# Editing an antibody Fv against an actinomycete thioredoxin family protein

The starting design was an antibody Fv that sat against a mostly helical surface of a thioredoxin family protein from Actinomycetes, with VH making most of the contacts.

Starting design: VH: DVQLQESGPSLVKPSQTLSLTCSVTGDTRRVYAWSWIRKFPGNRLEYMGYVLYGDYTAYNPSLKSRISITRDTSKNQYYLDLNSVTTEDTATYYCANFSGQYWGQGTLVTVSA VL: DIVLTQSPATLSVTPGNSVSLSCRASQSVGNEFHWYQQKSHESPRLLIKYASQRESGIPSRFSGSGSGTDFTLSINSVETEDFGMYFCQQTFDASRTFGGGTKLEIK

Target: MTATVQFDVFTSAFCGACTRTRAVLARAAEYIPGSTVVEHPIETEPDLAESLGIASTPTVIVRDSTGAEALRLTGVPNVHHVLAAGVRVLEQAPPHVPSP

Co-folded model of the target and the binder:
């Protein structure tokens, strides 16, 4: 199993900061093998946003390979914040399972 | 388990370029970004910078015009070049993965006329 | 650069007693904050990541707390193997600054 990192971005409609955050995440993902980006519009996922304490959009939750929240980024992150978060999560993942 | 090892000269003259190599062995797939840190006399640590996939780099602003970190994936090696050194660059140099889980043993580099 | 100020510079303790080490950042770093131990002639060892998460293999007597600008490393019942240097680090910005260190020594 290859280590993975997931960026859960919580967004809202008519949100320029969310548009910028999408672009930043897309660019950062080019440098992070094993990364995924999943968008969660708060209008269609209000219960999830509430259970995670999402107080503003955009908010990015960075999750390790077990699905656990490692950190969260509020506001529009820059590319190296996303890269640093992703790399640290990938490096702290459990050891790779050997292939036959 | 990942092993890192620094290599390079232990003595460099002022104004020259300090060049070091970090060799990575073991489960190399567990290292996603390659960084350099140095420890000055007096126990002060300074994070120097890192390189990652696609050769994206980020450097400590205090070093920005003098530092270059590069890698050769075919050799599982990465490199530090620090230009125009002075005696104030005398330090023990460490390579480490980005998150600080794996460190080399460190190599003392003295800058002396 | 974000400056990290560690206090005290030196902390003398009798083994078995508990101690707290302080680190203050010149601006908020959220939880992008980590603690390292470095013993004589060894490389740094990551103890606590993201302010409060113990790294795998680190004894439970080590714990971290704080957020924003004020951070604390606590060591309950110090053991003789714990003596050495302790450094805080922020990773909020690209300088990824370390504090000046606290020396933990036997009283």

Numbering is sequential along each chain. VH CDR-H1 and CDR-H3 surrounded target Glu91 with hydrogen bonds, CDR-H2 covered target Tyr31 and Leu83, and VL reached target Arg88 and Gln92. All structures and outcomes here were computed, and no binding was measured. Each design added two edits to the template, meaning the best design so far.

Design 1. VH Arg30 to His and VH Tyr53 to Ser changed residues resting on target Pro95 and Pro33, respectively. With these edits, predicted binding appeared essentially unaffected, and the template stayed. His30 kept its proline contact while Ser53 made no steady one, suggesting that neither original side chain was essential.

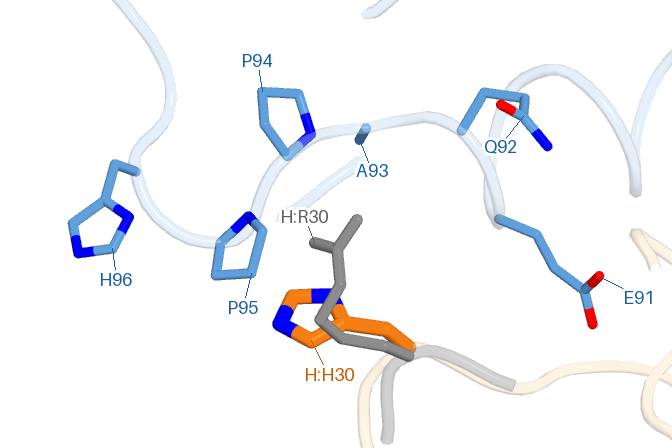
VH Arg30 to His near target Glu91 through His96, with the old side chain gray, the new one orange and the target blue. Each close-up shows one of several predicted models, with close polar atoms joined by dashes; the text goes by what most predictions agree on, which may be fewer bonds.

Design 2. VH Asp27 to Glu changed a residue without steady contact, and VH Asn97 to Pro replaced a hydrogen-bond partner of target Glu91. The pair hurt predicted binding. The Fv shifted, and both Pro97 and VH Ala33 lacked the earlier bonds to Glu91. Proline donates no hydrogen bond and may also have distorted the loop.

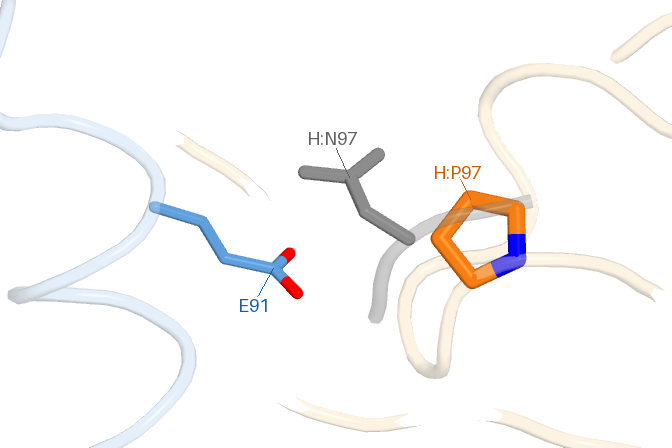
VH Asn97 to Pro beside target Glu91.

Design 3. VH Asn97 to His revisited that Glu91 partner, alongside VL Arg96 to Lys, where there was no steady contact. The prediction was a probable impairment. The Fv could not be placed reliably, leaving no contacts to explain the result.

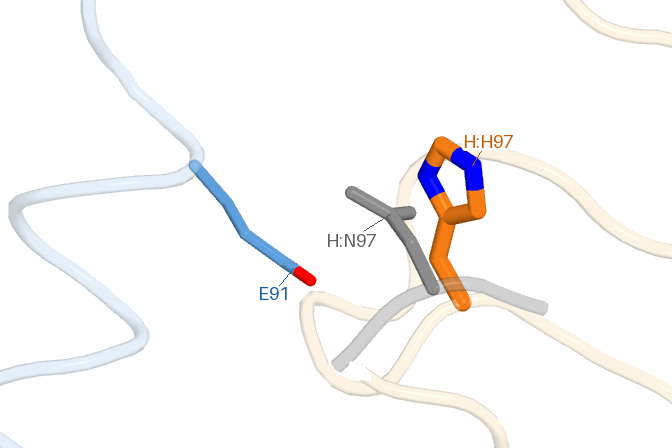
VH Asn97 to His beside target Glu91.

Design 4. VH Leu52 to Val and VH Tyr56 to Ile changed two residues lying on target Tyr31 and Leu83, with Tyr56 also reaching His80. The model suggested that they hindered recognition. Val52 only grazed the target and Ile56 lost His80, so the smaller side chains probably covered this hydrophobic patch less fully.

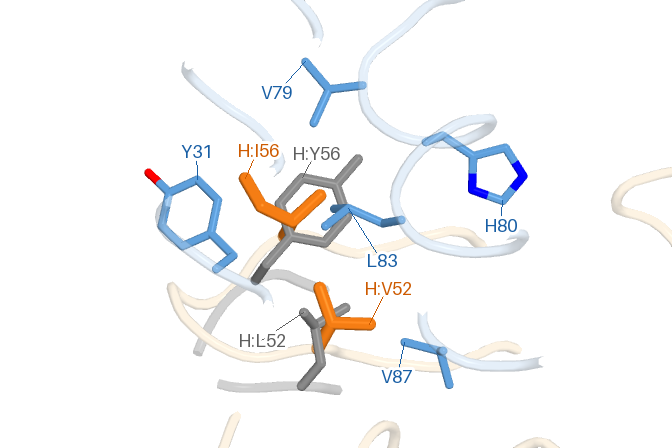
VH Leu52 to Val and Tyr56 to Ile near target Tyr31, His80, Leu83 and Val87.

Design 5. VH Tyr53 to Gly removed the ring on target Pro33, and VL Asn31 to Asp changed a residue that brushed target Ala70. The predicted interface was likely better than the template's, and both edits were carried forward. Asp31 formed a salt bridge with target Arg88, while Gly53 grazed target Tyr31. The new charge pair may have outweighed the loss of some CDR-H3 contacts, although neither edit was tested alone.

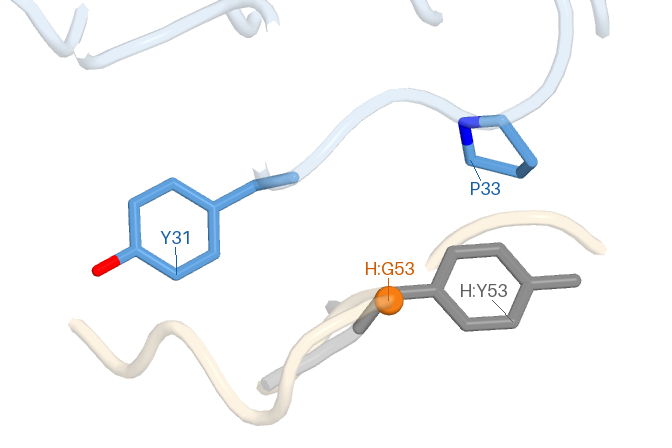
VH Tyr53 to Gly near target Tyr31 and Pro33.

Design 6. VH Ala33 to Thr changed a residue now against target Val87, and VL Asp93 to Tyr one that skimmed target His80. Their predicted effect on binding was detrimental. Tyr93 stayed peripheral. Thr33 kept Val87 and added a hydrogen bond to target Glu91, but VH Asn97 lost its packing there, perhaps through crowding.

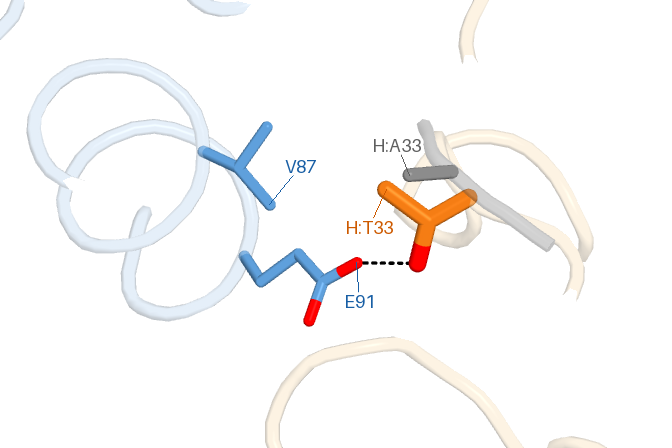
VH Ala33 to Thr near target Val87 and Glu91.

Design 7. VH Asp27 to Asn lay outside the steady contacts, while VH Ser99 to Asp replaced a hydrogen-bond partner of target Glu91. With these edits, predicted binding appeared diminished. Asp99 gained a hydrogen bond to target Gln92 but brought a negative charge close to Glu91, a likely source of repulsion.

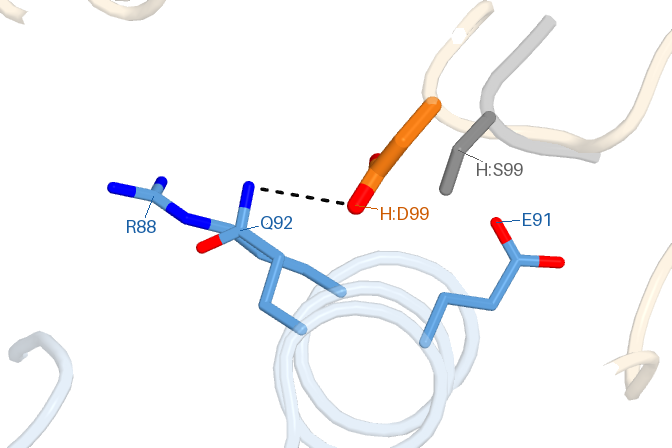
VH Ser99 to Asp near target Arg88, Glu91 and Gln92.

Design 8. VH Tyr32 to Leu replaced a ring on target Leu90 and Glu91, and VL Asp93 to His changed the light contact with target His80. The pair neither clearly helped nor hurt predicted binding and was not kept. His93 remained marginal. Leu32 retained the Leu90 contact and the backbone hydrogen bond to Glu91, suggesting that a nonaromatic hydrophobic residue could serve here.

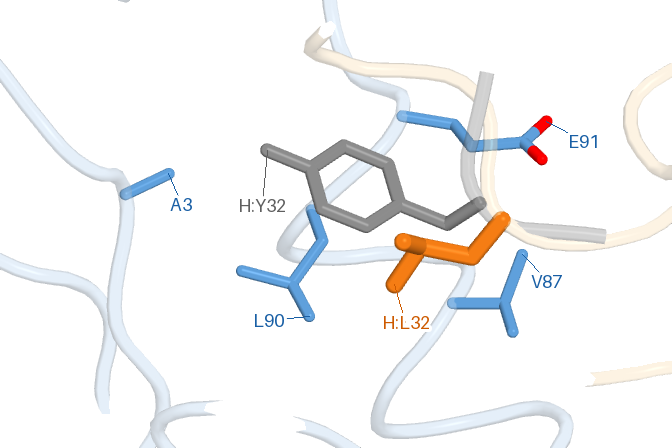
VH Tyr32 to Leu near target Val87, Leu90 and Glu91.

Design 9. VH Tyr32 to Gln replaced the same ring, and VL Asp31 to Arg replaced the salt-bridge partner of target Arg88. The computed result was a probable impairment. Gln32 preserved the tyrosine's contacts, but Arg31 found no steady partner. Exchanging an attractive charge for a repulsive one near Arg88 was a plausible cause.

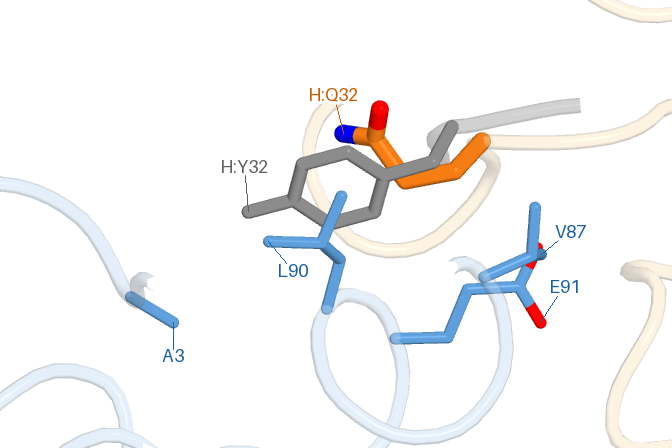
VH Tyr32 to Gln near target Val87, Leu90 and Glu91.

Design 10. VH Tyr56 to Met changed a ring now spanning target Tyr31, Val79 and Leu83, and VL Asp93 to Glu lengthened the residue skimming target His80. The model suggested poorer recognition. Met56 held only Leu83, and Glu93 had no steady contact. A flexible chain probably could not replace the ring's broad face.

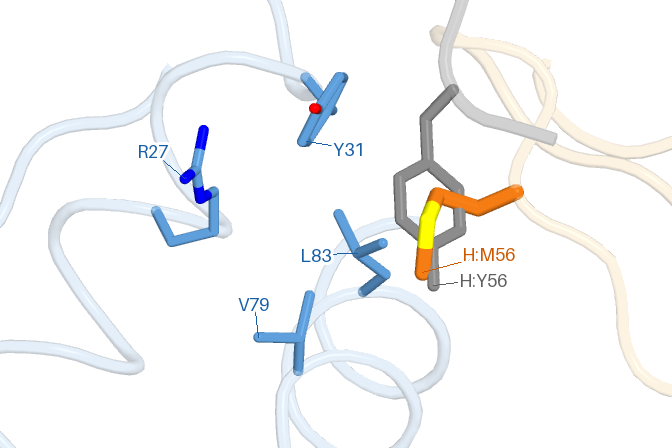
VH Tyr56 to Met near target Tyr31, Val79 and Leu83.

Design 11. VH Tyr50 to Phe changed a residue hydrogen-bonded to target His80, and VL Asp93 to Arg one that brushed it. The predicted interface was likely worse than the template's. Phe50 still lay against His80 without the bond, and Arg93 lost contact. The missing hydroxyl may have mattered, as may the charge reversal.

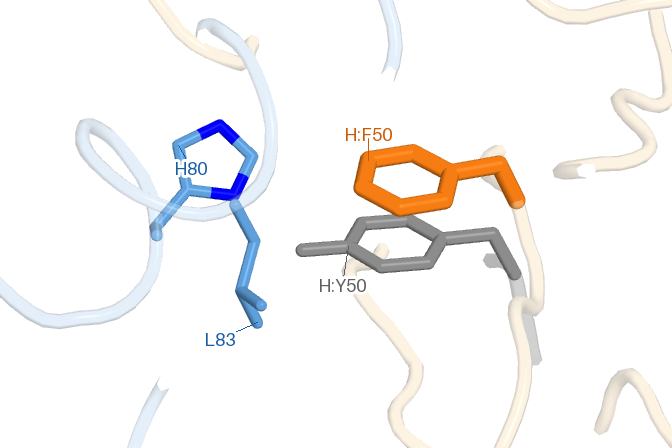
VH Tyr50 to Phe near target His80 and Leu83.

Design 12. VH Asp55 to Thr changed a residue with no steady partner, and VH Ser99 to Arg one hydrogen-bonded to target Glu91. Their predicted effect was favorable, and both entered the template. Arg99 formed a salt bridge with Glu91 and lay along target Val87, while Thr55 grazed target Tyr31. VH Asn97 released Glu91, but VH Phe98 and VL Arg96 gained contact with target His80. Together with design 7, this suggested a preference for positive charge at VH 99.

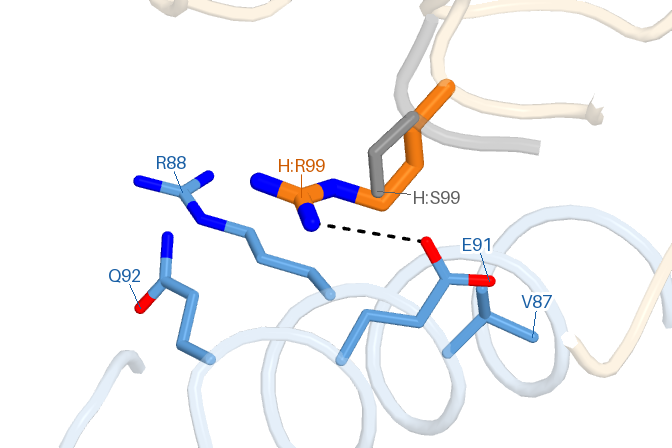
VH Ser99 to Arg near target Val87, Arg88, Glu91 and Gln92.

Design 13. VH Val31 to His changed a residue skimming target Glu91, and VL Asp31 to Gly removed the side chain paired with target Arg88. With these edits, modelled binding appeared diminished. His31 stayed marginal, the salt bridge vanished, VH Tyr32 lost Glu91 and VH Arg30 lost target Pro95. Losses on either chain could have been responsible.

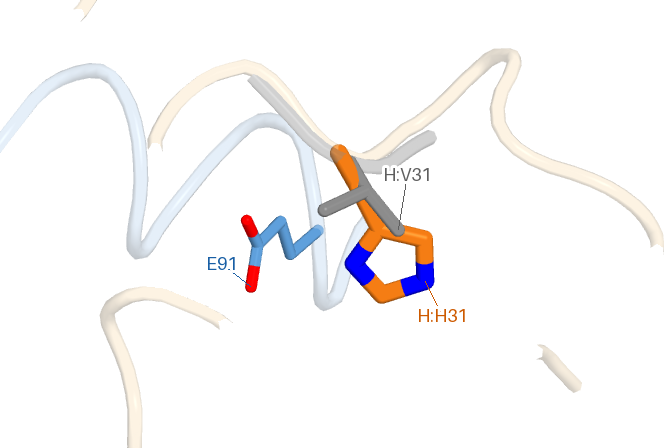
VH Val31 to His beside target Glu91.

Design 14. VL Thr91 to Pro changed a residue with a backbone hydrogen bond to target His80, and VL Asp93 to Val one that brushed it. The pair hurt predicted binding severely. Pro91 kept the bond, Val93 remained peripheral, and VL Phe92 lost target His81. These modest changes did not explain so large a drop, though proline may have strained CDR-L3.

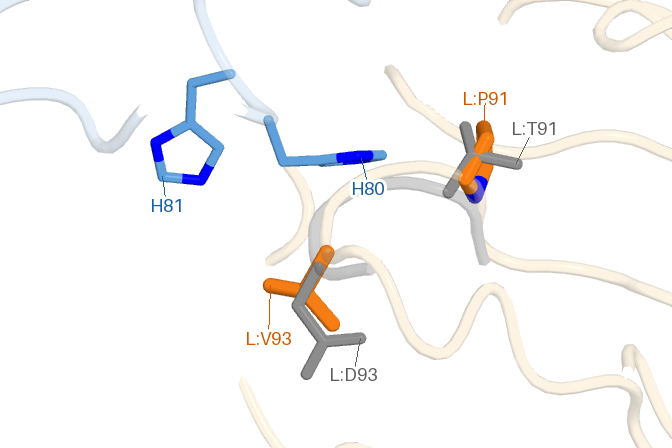
VL Thr91 to Pro and Asp93 to Val near target His80 and His81.

Design 15. VH Leu52 to Phe enlarged a residue on target Tyr31, Leu83 and Val87, and VL Thr91 to Ala trimmed the one bonded to target His80. The prediction was a probable improvement, and both edits were kept. Phe52 extended the leucine's contacts to target Ile32. Ala91 retained its backbone bond to His80, and VL Phe92 added another. Fuller hydrophobic packing and a better seated CDR-L3 may both have contributed.

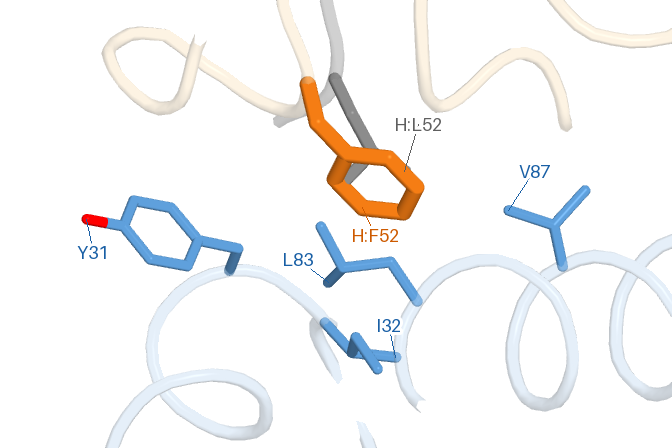
VH Leu52 to Phe near target Tyr31, Ile32, Leu83 and Val87.

Design 16. VH Tyr56 to Val replaced the ring over target Tyr31, Val79 and Leu83, and VL Asp31 to Tyr replaced the partner of target Arg88. The model suggested that they greatly hindered recognition. Val56 reached only target Tyr31, and the new VL tyrosine made no steady contact. Losing packing and a salt bridge together probably accounted for the large effect.

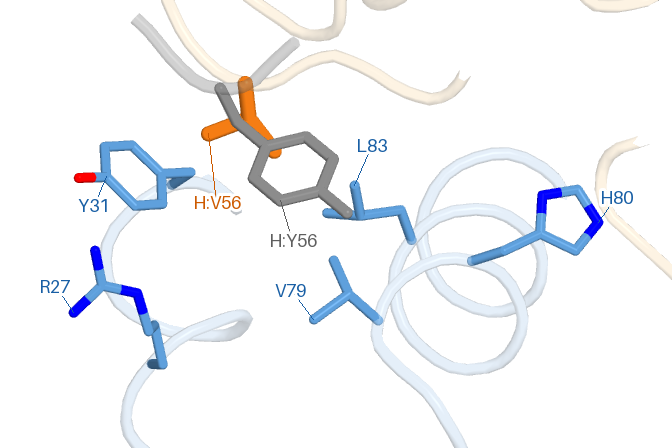
VH Tyr56 to Val near target Tyr31, Val79, His80 and Leu83.

Design 17. VH Tyr50 to Thr changed a hydrogen-bond partner of target His80, and VH Tyr56 to Phe took the hydroxyl from the ring over the hydrophobic patch. The predicted interface was likely far worse than the template's. Phe56 kept the tyrosine's contacts, but Thr50 lost His80, VL Ala91 lost its bond there, and VH Phe52 left target Tyr31 and Ile32. VH Tyr50 may therefore have supported its neighbours as well.

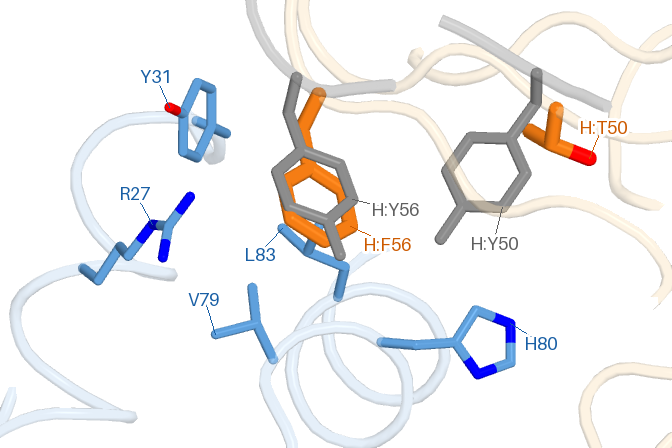
VH Tyr50 to Thr and Tyr56 to Phe near target Tyr31, Val79, His80 and Leu83.

Design 18. VL Asp31 to Arg and VL Gln53 to Thr changed the salt bridge and a faint contact with target Arg88, respectively. Their predicted effect was strongly detrimental. Neither new residue held a contact, VH Tyr32 lost its packing on target Glu91, and VL Phe92 lost its bond to target His80. As in design 9, charge reversal was a likely contributor.

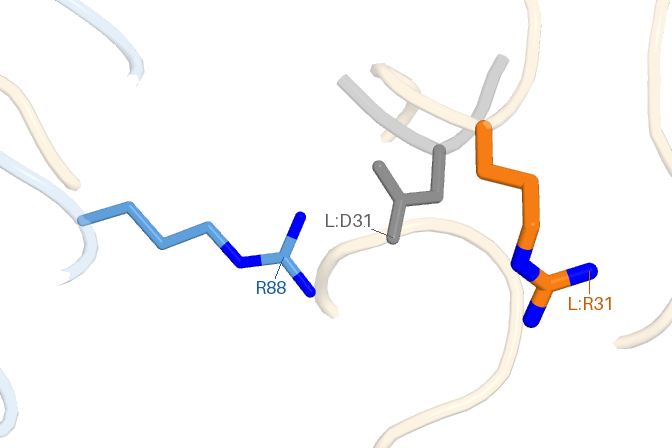
VL Asp31 to Arg beside target Arg88.

Design 15 was the best overall, with predicted binding far better than at the start. It carried VH Leu52 to Phe, Tyr53 to Gly, Asp55 to Thr and Ser99 to Arg, plus VL Asn31 to Asp and Thr91 to Ala.

Final design: VH: DVQLQESGPSLVKPSQTLSLTCSVTGDTRRVYAWSWIRKFPGNRLEYMGYVFGGTYTAYNPSLKSRISITRDTSKNQYYLDLNSVTTEDTATYYCANFRGQYWGQGTLVTVSA VL: DIVLTQSPATLSVTPGNSVSLSCRASQSVGDEFHWYQQKSHESPRLLIKYASQRESGIPSRFSGSGSGTDFTLSINSVETEDFGMYFCQQAFDASRTFGGGTKLEIK

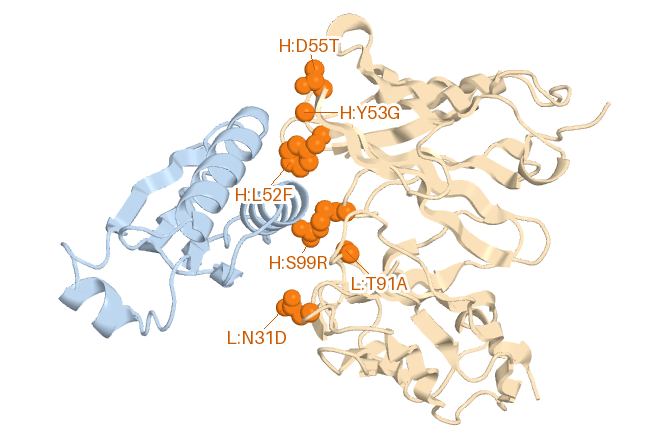
The final complex, with the target pale blue, the binder pale orange and side chains that differ from the start as orange spheres.

Because edits came in pairs, individual preferences were inferred. The predictions favored complementary charges: Arg at VH 99 facing target Glu91, and Asp at VL 31 joining VL Glu32 at target Arg88. They favored aromatic rings at VH 52 and 56 over the patch around target Tyr31 and Leu83, and accepted Tyr or Leu at VH 32 against target Leu90. Target His80 was best held by VH Tyr50 with its hydroxyl, VH Phe98 and backbone hydrogen bonds with CDR-L3. The changes to avoid were like charges beside target Arg88 or Glu91, smaller side chains at VH 50, 52 or 56, and proline at VH 97 or VL 91.